User: The target is a type III secretion system protein: MHRKYSILLKHSEALKSQNHLKLIKLQKEYECLLKQNQLLCSQQMTVLELIKSLQICGLTDRAELFSVQRKLAVLRRQLLALAQQQQTIDEKIKQNIQMIIDAKMILNATKRKVDKYIYLQQDFLSKRALQLNQQDESEMEEIILWRK

The starting design is a 63-residue minibinder: SRRRIIRELREEVEKLQQKLSDLLQELAQNKGNPKVQKKIFRRLGKVQERKERIQKELAEIEA

Computed backbone of the complex, before any changes:
Amino acid sequence: MHRKYSILLKHSEALKSQNHLKLIKLQKEYECLLKQNQLLCSQQMTVLELIKSLQICGLTDRAELFSVQRKLAVLRRQLLALAQQQQTIDEKIKQNIQMIIDAKMILNATKRKVDKYIYLQQDFLSKRALQLNQQDESEMEEIILWRK
Amino acid sequence: SRRRIIRELREEVEKLQQKLSDLLQELAQNKGNPKVQKKIFRRLGKVQERKERIQKELAEIEA
Repeated sequence: MHRKYSILLKHSEALKSQNHLKLIKLQKEYECLLKQNQLLCSQQMTVLELIKSLQICGLTDRAELFSVQRKLAVLRRQLLALAQQQQTIDEKIKQNIQMIIDAKMILNATKRKVDKYIYLQQDFLSKRALQLNQQDESEMEEIILWRK
Repeated sequence: SRRRIIRELREEVEKLQQKLSDLLQELAQNKGNPKVQKKIFRRLGKVQERKERIQKELAEIEA
């Protein structure tokens, strides 16, 4: 009985440590995804400002107009590519958030199991100590009666 | 092998995207220099076209 609780406690503590490390890894990944999102936002703002500066230019001839339109086409294609990358990062963030929520729930369940096995082990040891004291008291009472 | 080719093409796309990001930053830093900007736009266009060709190849291989 006592040996069984010790084995269960050791296993539960190992699972708790493994689940804690999984949570930490997911949290680090979340921070990395946020940094990537910030970089993509900054790059999109840079492209938008460049587009604005080209559209404000006074255009005087057909060759200049074609040159500006080619530059705008390049910038607009890059803006689209950045927006697609940001959508992918947003999806990864949503998935990562759900994985963090799930990992927290699993970790909390493991923490409760560890606490339960600690309590059961201590309860068993307390009852065994009480039984040994009762046995000693019964043996002493028998000895006293025998001498009278 | 097919998996090695896909990995190599994906790595090249990542390198090209980093180059596009560097060129965009360089372009923003040189707003007052038209000759430098013209060269940067030309390179930006070429790198973007190469990235798109590789992405089309990846889509065909993965289909």

How does it sit on the target?

Model: Two binder helices lie against a helical surface. On the first, L20, L24 and L27 rest against target Q78, V47 and L50 respectively, and S21 hydrogen-bonds to target Q43. On the second, F41 covers target K71 and L75, L44 meets target V74, and Q48 leans on target R77, which forms a salt bridge with binder E52.

All structures and binding effects here are predictions from computer-modelled interfaces, not measurements.

User: Binder Q17, on the first helix, grazes target Q85. True or false: Q17K would favor binding.

Model: True, as predicted, and this design becomes the current lead. The lysine lies more fully against target Q85, though that contact alone may not account for the gain.

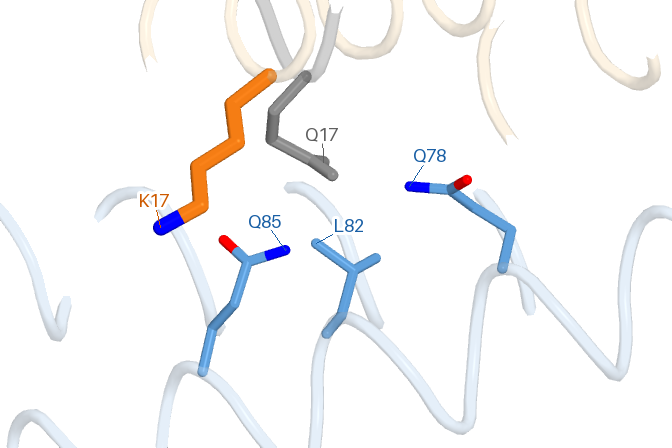
Q17K near target Q78, L82 and Q85, with the old side chain gray, the new one orange and target residues blue. Here and below, any dashes link polar atoms that lie close in one sampled model; the description keeps to bonds found in a majority of the models.

User: Binder L27 rests against target L50. Would you expect L27M to loosen the hold?

Model: Yes, the modelled hold loosens, so L27 stays. Methionine still reaches target L50, but branched leucine may fit this hydrophobic spot better, with less flexibility to lose on binding.

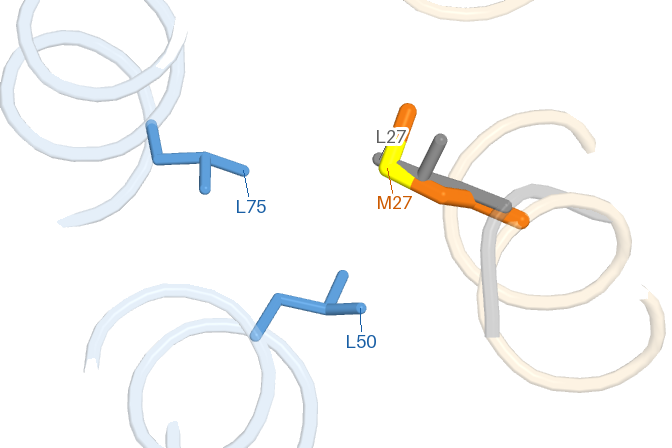
L27M beside target L50 and L75.

User: On the second helix, binder E52 pairs with target R77. Is E52D a downgrade from the current lead?

Model: Yes, a predicted downgrade, and it is dropped. Aspartate keeps the salt bridge, so the contacts alone don't explain the loss. Its shorter reach may make the pairing less comfortable.

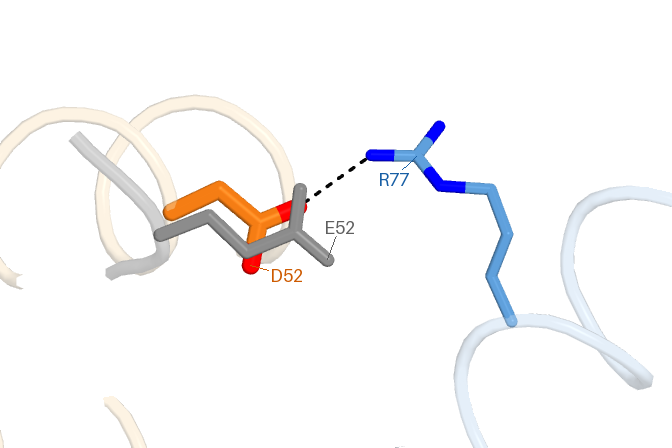
E52D with target R77.

User: Next door, binder K51 brushes target A81 and Q85. True or false: K51F would favor binding.

Model: False; computed binding is about the same, and K51 stays. The phenylalanine only skims target Q85, probably burying too little of its ring to matter.

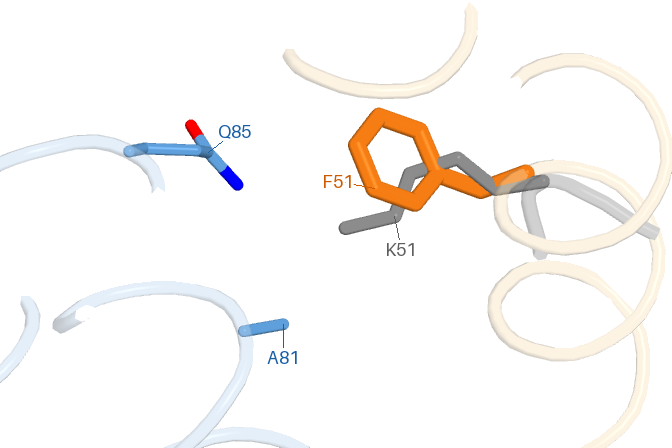
K51F near target A81 and Q85.

User: Binder E49, on the second helix, has no stable contact with the target. Would E49D loosen the hold?

Model: No, it is predicted to tighten it, and D49 joins K17 in the current lead. The aspartate forms a salt bridge with target R77. Binder L44 also settles against target V74, and binder Q48 gains a hydrogen bond to that valine's backbone. Since the charge is unchanged, the benefit probably comes from where the shorter side chain places it.

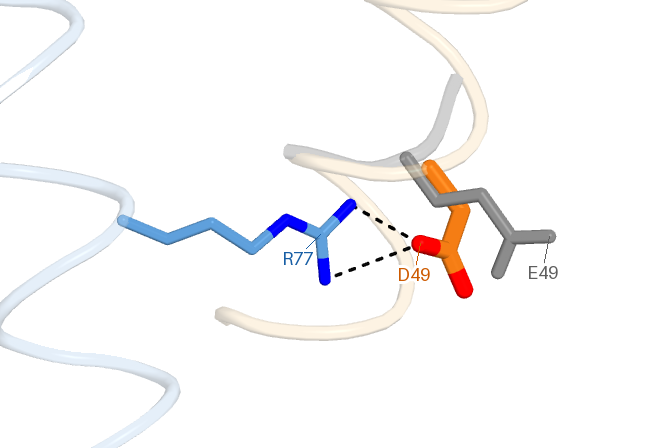
E49D with target R77.

User: Binder S21 hydrogen-bonds to target Q43. Should S21N be considered a downgrade?

Model: No, essentially a lateral move in the predictions, so S21 stays. Asparagine keeps the hydrogen bond and adds packing against target Q43. Either small polar side chain seems adequate.

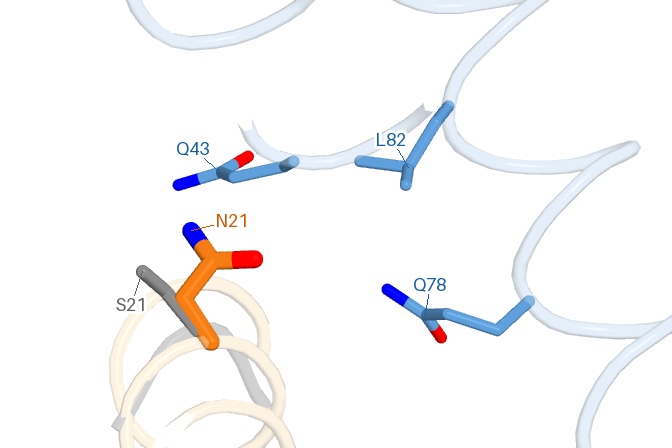
S21N among target Q43, Q78 and L82.

User: Binder G45, within the second helix, lightly contacts target V74 and R77. True or false: G45A would favor binding.

Model: False; predicted binding hardly moves, and the current lead stands. Alanine generally suits helices better than glycine, but here its contact with those two residues is just as faint.

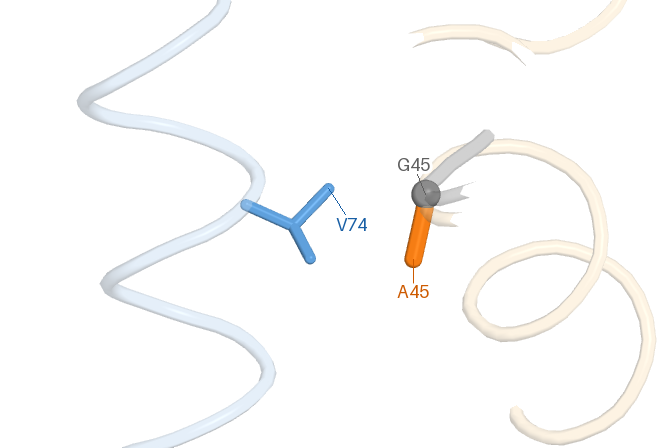
G45A beside target V74.

User: Binder F41 now lies across target K71, V74 and L75. Would you expect F41L to loosen the hold?

Model: Yes, the modelled hold loosens sharply, so F41 stays. Leucine reaches target K71 and V74 but loses L75. The broad aromatic ring probably fills this largely nonpolar patch in a way the smaller side chain cannot.

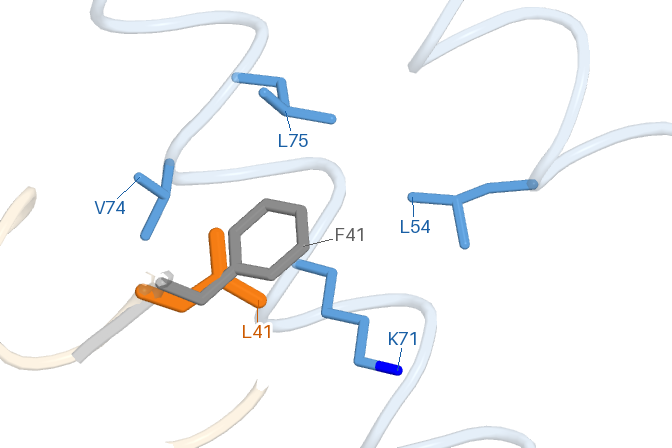
F41L among target L54, K71, V74 and L75.

User: One helical turn along, binder L44 sits against target V74. Is L44K a downgrade?

Model: Yes, a large predicted downgrade, and it is discarded. The binder can no longer be placed reliably, so its new contacts are unknown. A likely cause is the cost of burying a charge against a hydrophobic surface.

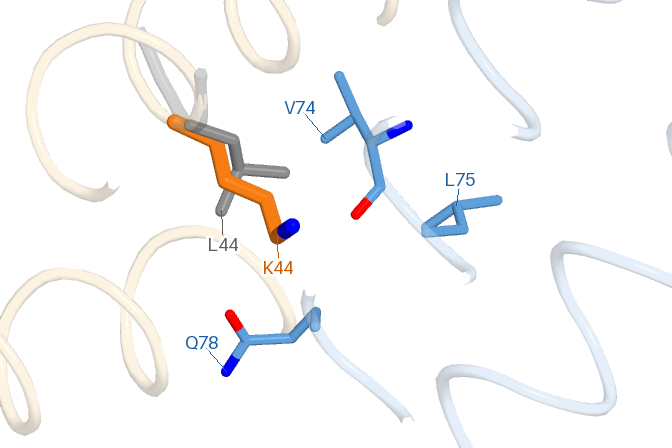
L44K laid onto the earlier design's pose, with target V74, L75 and Q78.

User: Binder K17 lies along target Q85. True or false: K17N would favor binding.

Model: False; binding is expected to be about the same, and K17 stays. Asparagine only grazes target Q85, as the original glutamine does, so closer contact there doesn't explain lysine's earlier advantage.

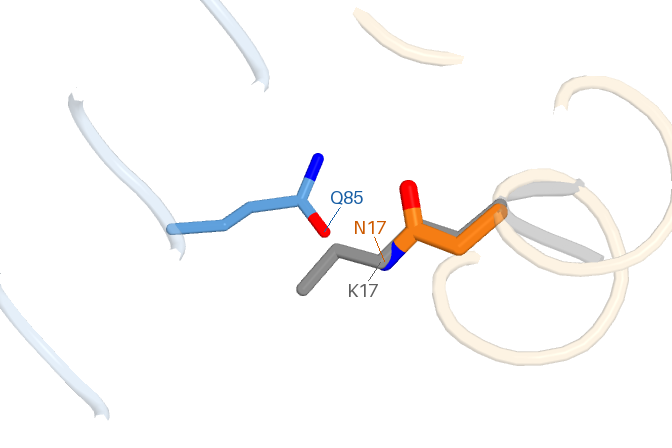
K17N with target Q85.

User: At that same contact with target Q85, would K17R loosen the hold?

Model: No, the computed hold is essentially unchanged, and the current lead stands. Arginine rests against target Q85 too, plausibly because it is similarly long and flexible.

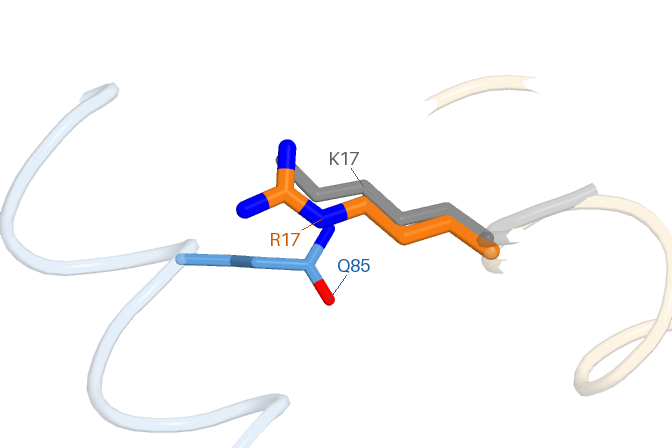
K17R with target Q85.

User: Binder F41 covers target K71, V74 and L75, while binder E52 pairs with target R77. Is combining F41L and E52M a downgrade?

Model: Yes, a severe one in the predictions, and neither change is kept. No trustworthy binding arrangement emerges. The design gives up both the ring and an acidic partner for target R77, but F41L is already very costly alone, so the share due to E52M is unclear.

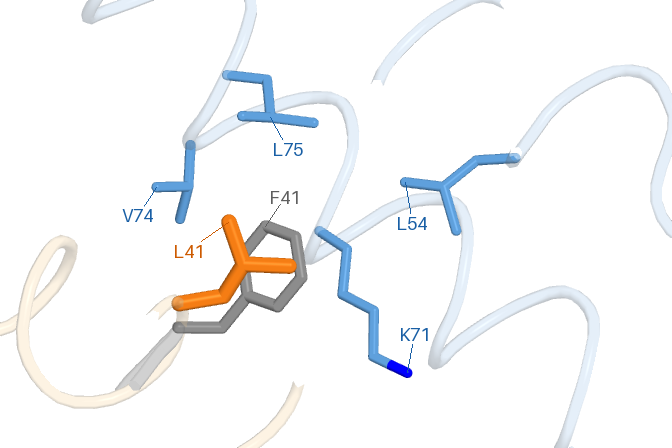
F41L with target L54, K71, V74 and L75.

User: Binder K17 meets target Q85, and binder P34, early in the second helix, makes no lasting target contact. True or false: K17R with P34G would favor binding.

Model: False; modelled binding stays about level, and neither is adopted. Arginine again lies against target Q85, and glycine finds no steady partner. Since K17R alone behaves similarly, P34G appears to matter little.

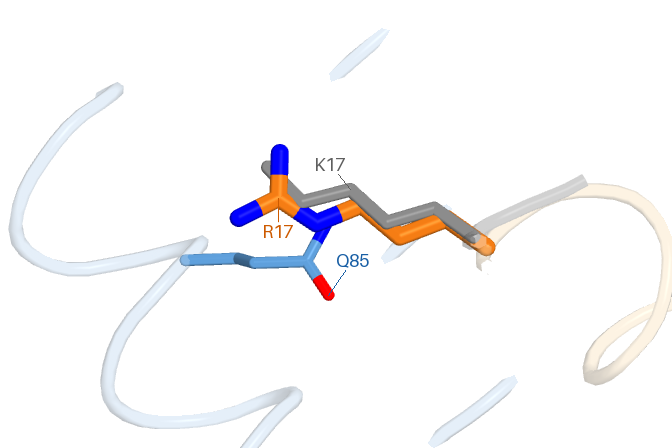
K17R beside target Q85.

User: Binder Q48 leans on target R77 and hydrogen-bonds to target Q78 and the V74 backbone. Would Q48H loosen the hold?

Model: Yes, it is predicted to loosen, so Q48 stays. Histidine keeps the contacts with target R77 and Q78 but loses V74. Binder E52 also loses its salt bridge, and binder L24 its contact with target Q78. The rigid ring may fit awkwardly and shift the surrounding interface.

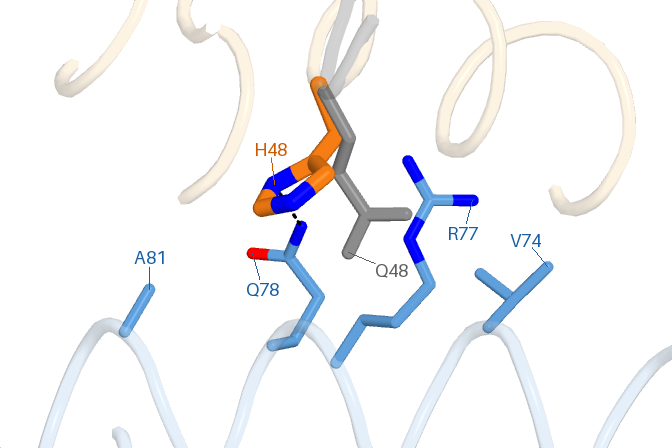
Q48H among target V74, R77, Q78 and A81.

User: On the second helix, binder K38 has no steady partner, and L44 touches target V74. Should K38D with L44M be considered a downgrade?

Model: No, a predicted upgrade, and both enter the current lead. D38 forms a salt bridge with target K71, while M44 keeps the V74 contact. Binder Q48 now also presses on target V74, and binder L24 trades target Q78 for Q43 and T46. Reversing a positive charge near a target lysine plausibly helps, as might methionine's adaptable shape, but neither change is tested alone.

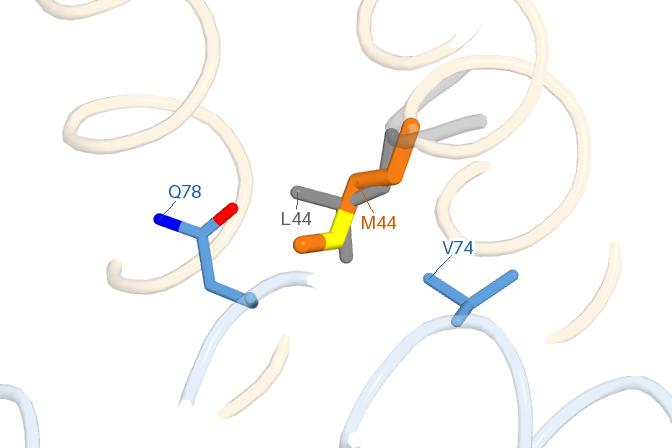
L44M beside target V74 and Q78.

User: Binder Q48 now nestles against target V74 and R77, keeping its hydrogen bonds. True or false: Q48D would favor binding.

Model: False; it is expected to disfavor binding, and is dropped. Aspartate gains a salt bridge with target R77 but loses glutamine's packing and hydrogen bonds. With binder D49 and E52 already engaging that arginine, another acid is probably poor compensation.

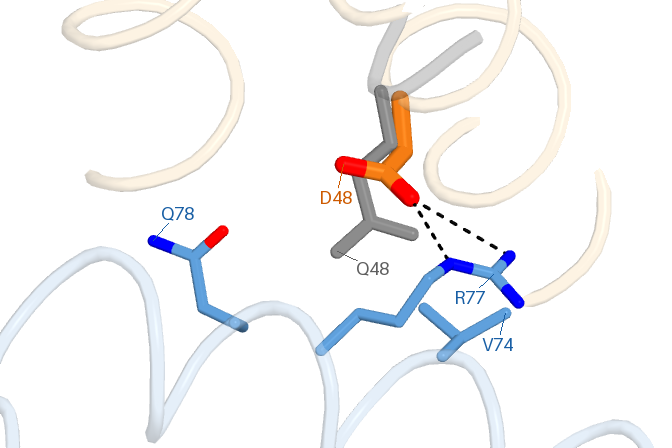
Q48D among target V74, R77 and Q78.

User: Binder F41 spans target K71, V74 and L75, and binder M44 also meets V74. Would F41L with M44S loosen the hold?

Model: Yes, the computed hold loosens, and the current lead stands. Leucine keeps the ring's partners this time, but serine scarcely reaches target V74, and binder Q48 stops packing against it. Smaller side chains probably cover the patch less well. The contacts don't settle why the loss is milder than for F41L alone in an earlier lead.

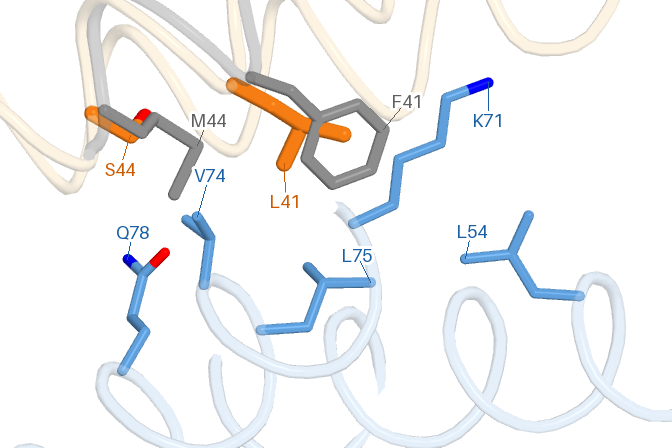
F41L and M44S with target L54, K71, V74, L75 and Q78.

User: Binder Q48 contacts target V74, R77 and Q78 through packing and hydrogen bonds. Is Q48L a downgrade?

Model: No, the prediction is a lateral move, and Q48 stays. Leucine loses the hydrogen bonds yet still fits against target V74 and R77. Considering histidine and aspartate too, filling the space beside V74 may matter more than polarity.

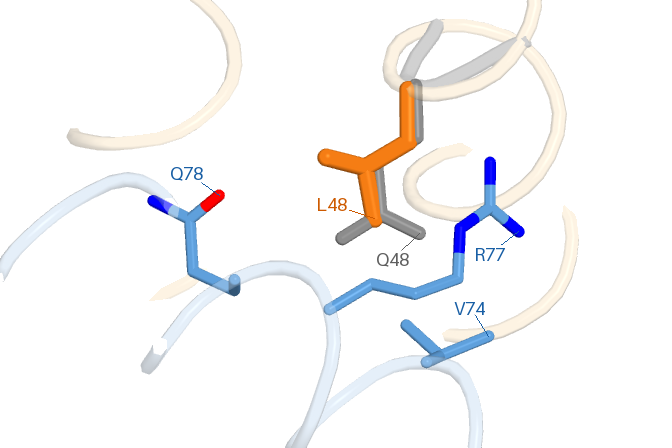
Q48L among target V74, R77 and Q78.

User: Which design is best overall?

Model: The one carrying Q17K, K38D, L44M and E49D: SRRRIIRELREEVEKLKQKLSDLLQELAQNKGNPKVQDKIFRRMGKVQDRKERIQKELAEIEA

It is predicted to bind far better than the starting design, with a confidently modelled interface.

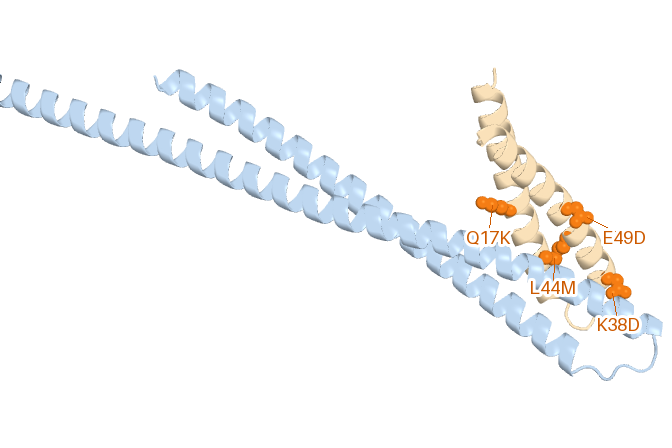
The final complex, with the target pale blue, the binder pale orange and side chains that differ from the start as orange spheres.

User: What does this target want from a binder?

Model: The predictions favor a hydrophobic center over target V74 and L75, flanked by acids. At the center, the binder does best with phenylalanine at 41, leucine or methionine at 44, and glutamine or leucine at 48. Around it, binder D38 pairs with target K71, and binder D49 and E52 with target R77. Length matters as well as charge: aspartate is preferred at 49, but glutamate at 52.

On the binder's first helix, L24 covers target Q43, T46 and V47, and leucine beats methionine at 27, facing target L50. Serine or asparagine at 21 supplies a hydrogen bond to target Q43. Binder position 17 accepts lysine, arginine or asparagine about equally, with lysine ahead of the original glutamine.

Above all, the predictions argue against shrinking the binder's F41 to leucine or placing lysine at 44. They also disfavor histidine or aspartate at 48, even though aspartate adds a salt bridge.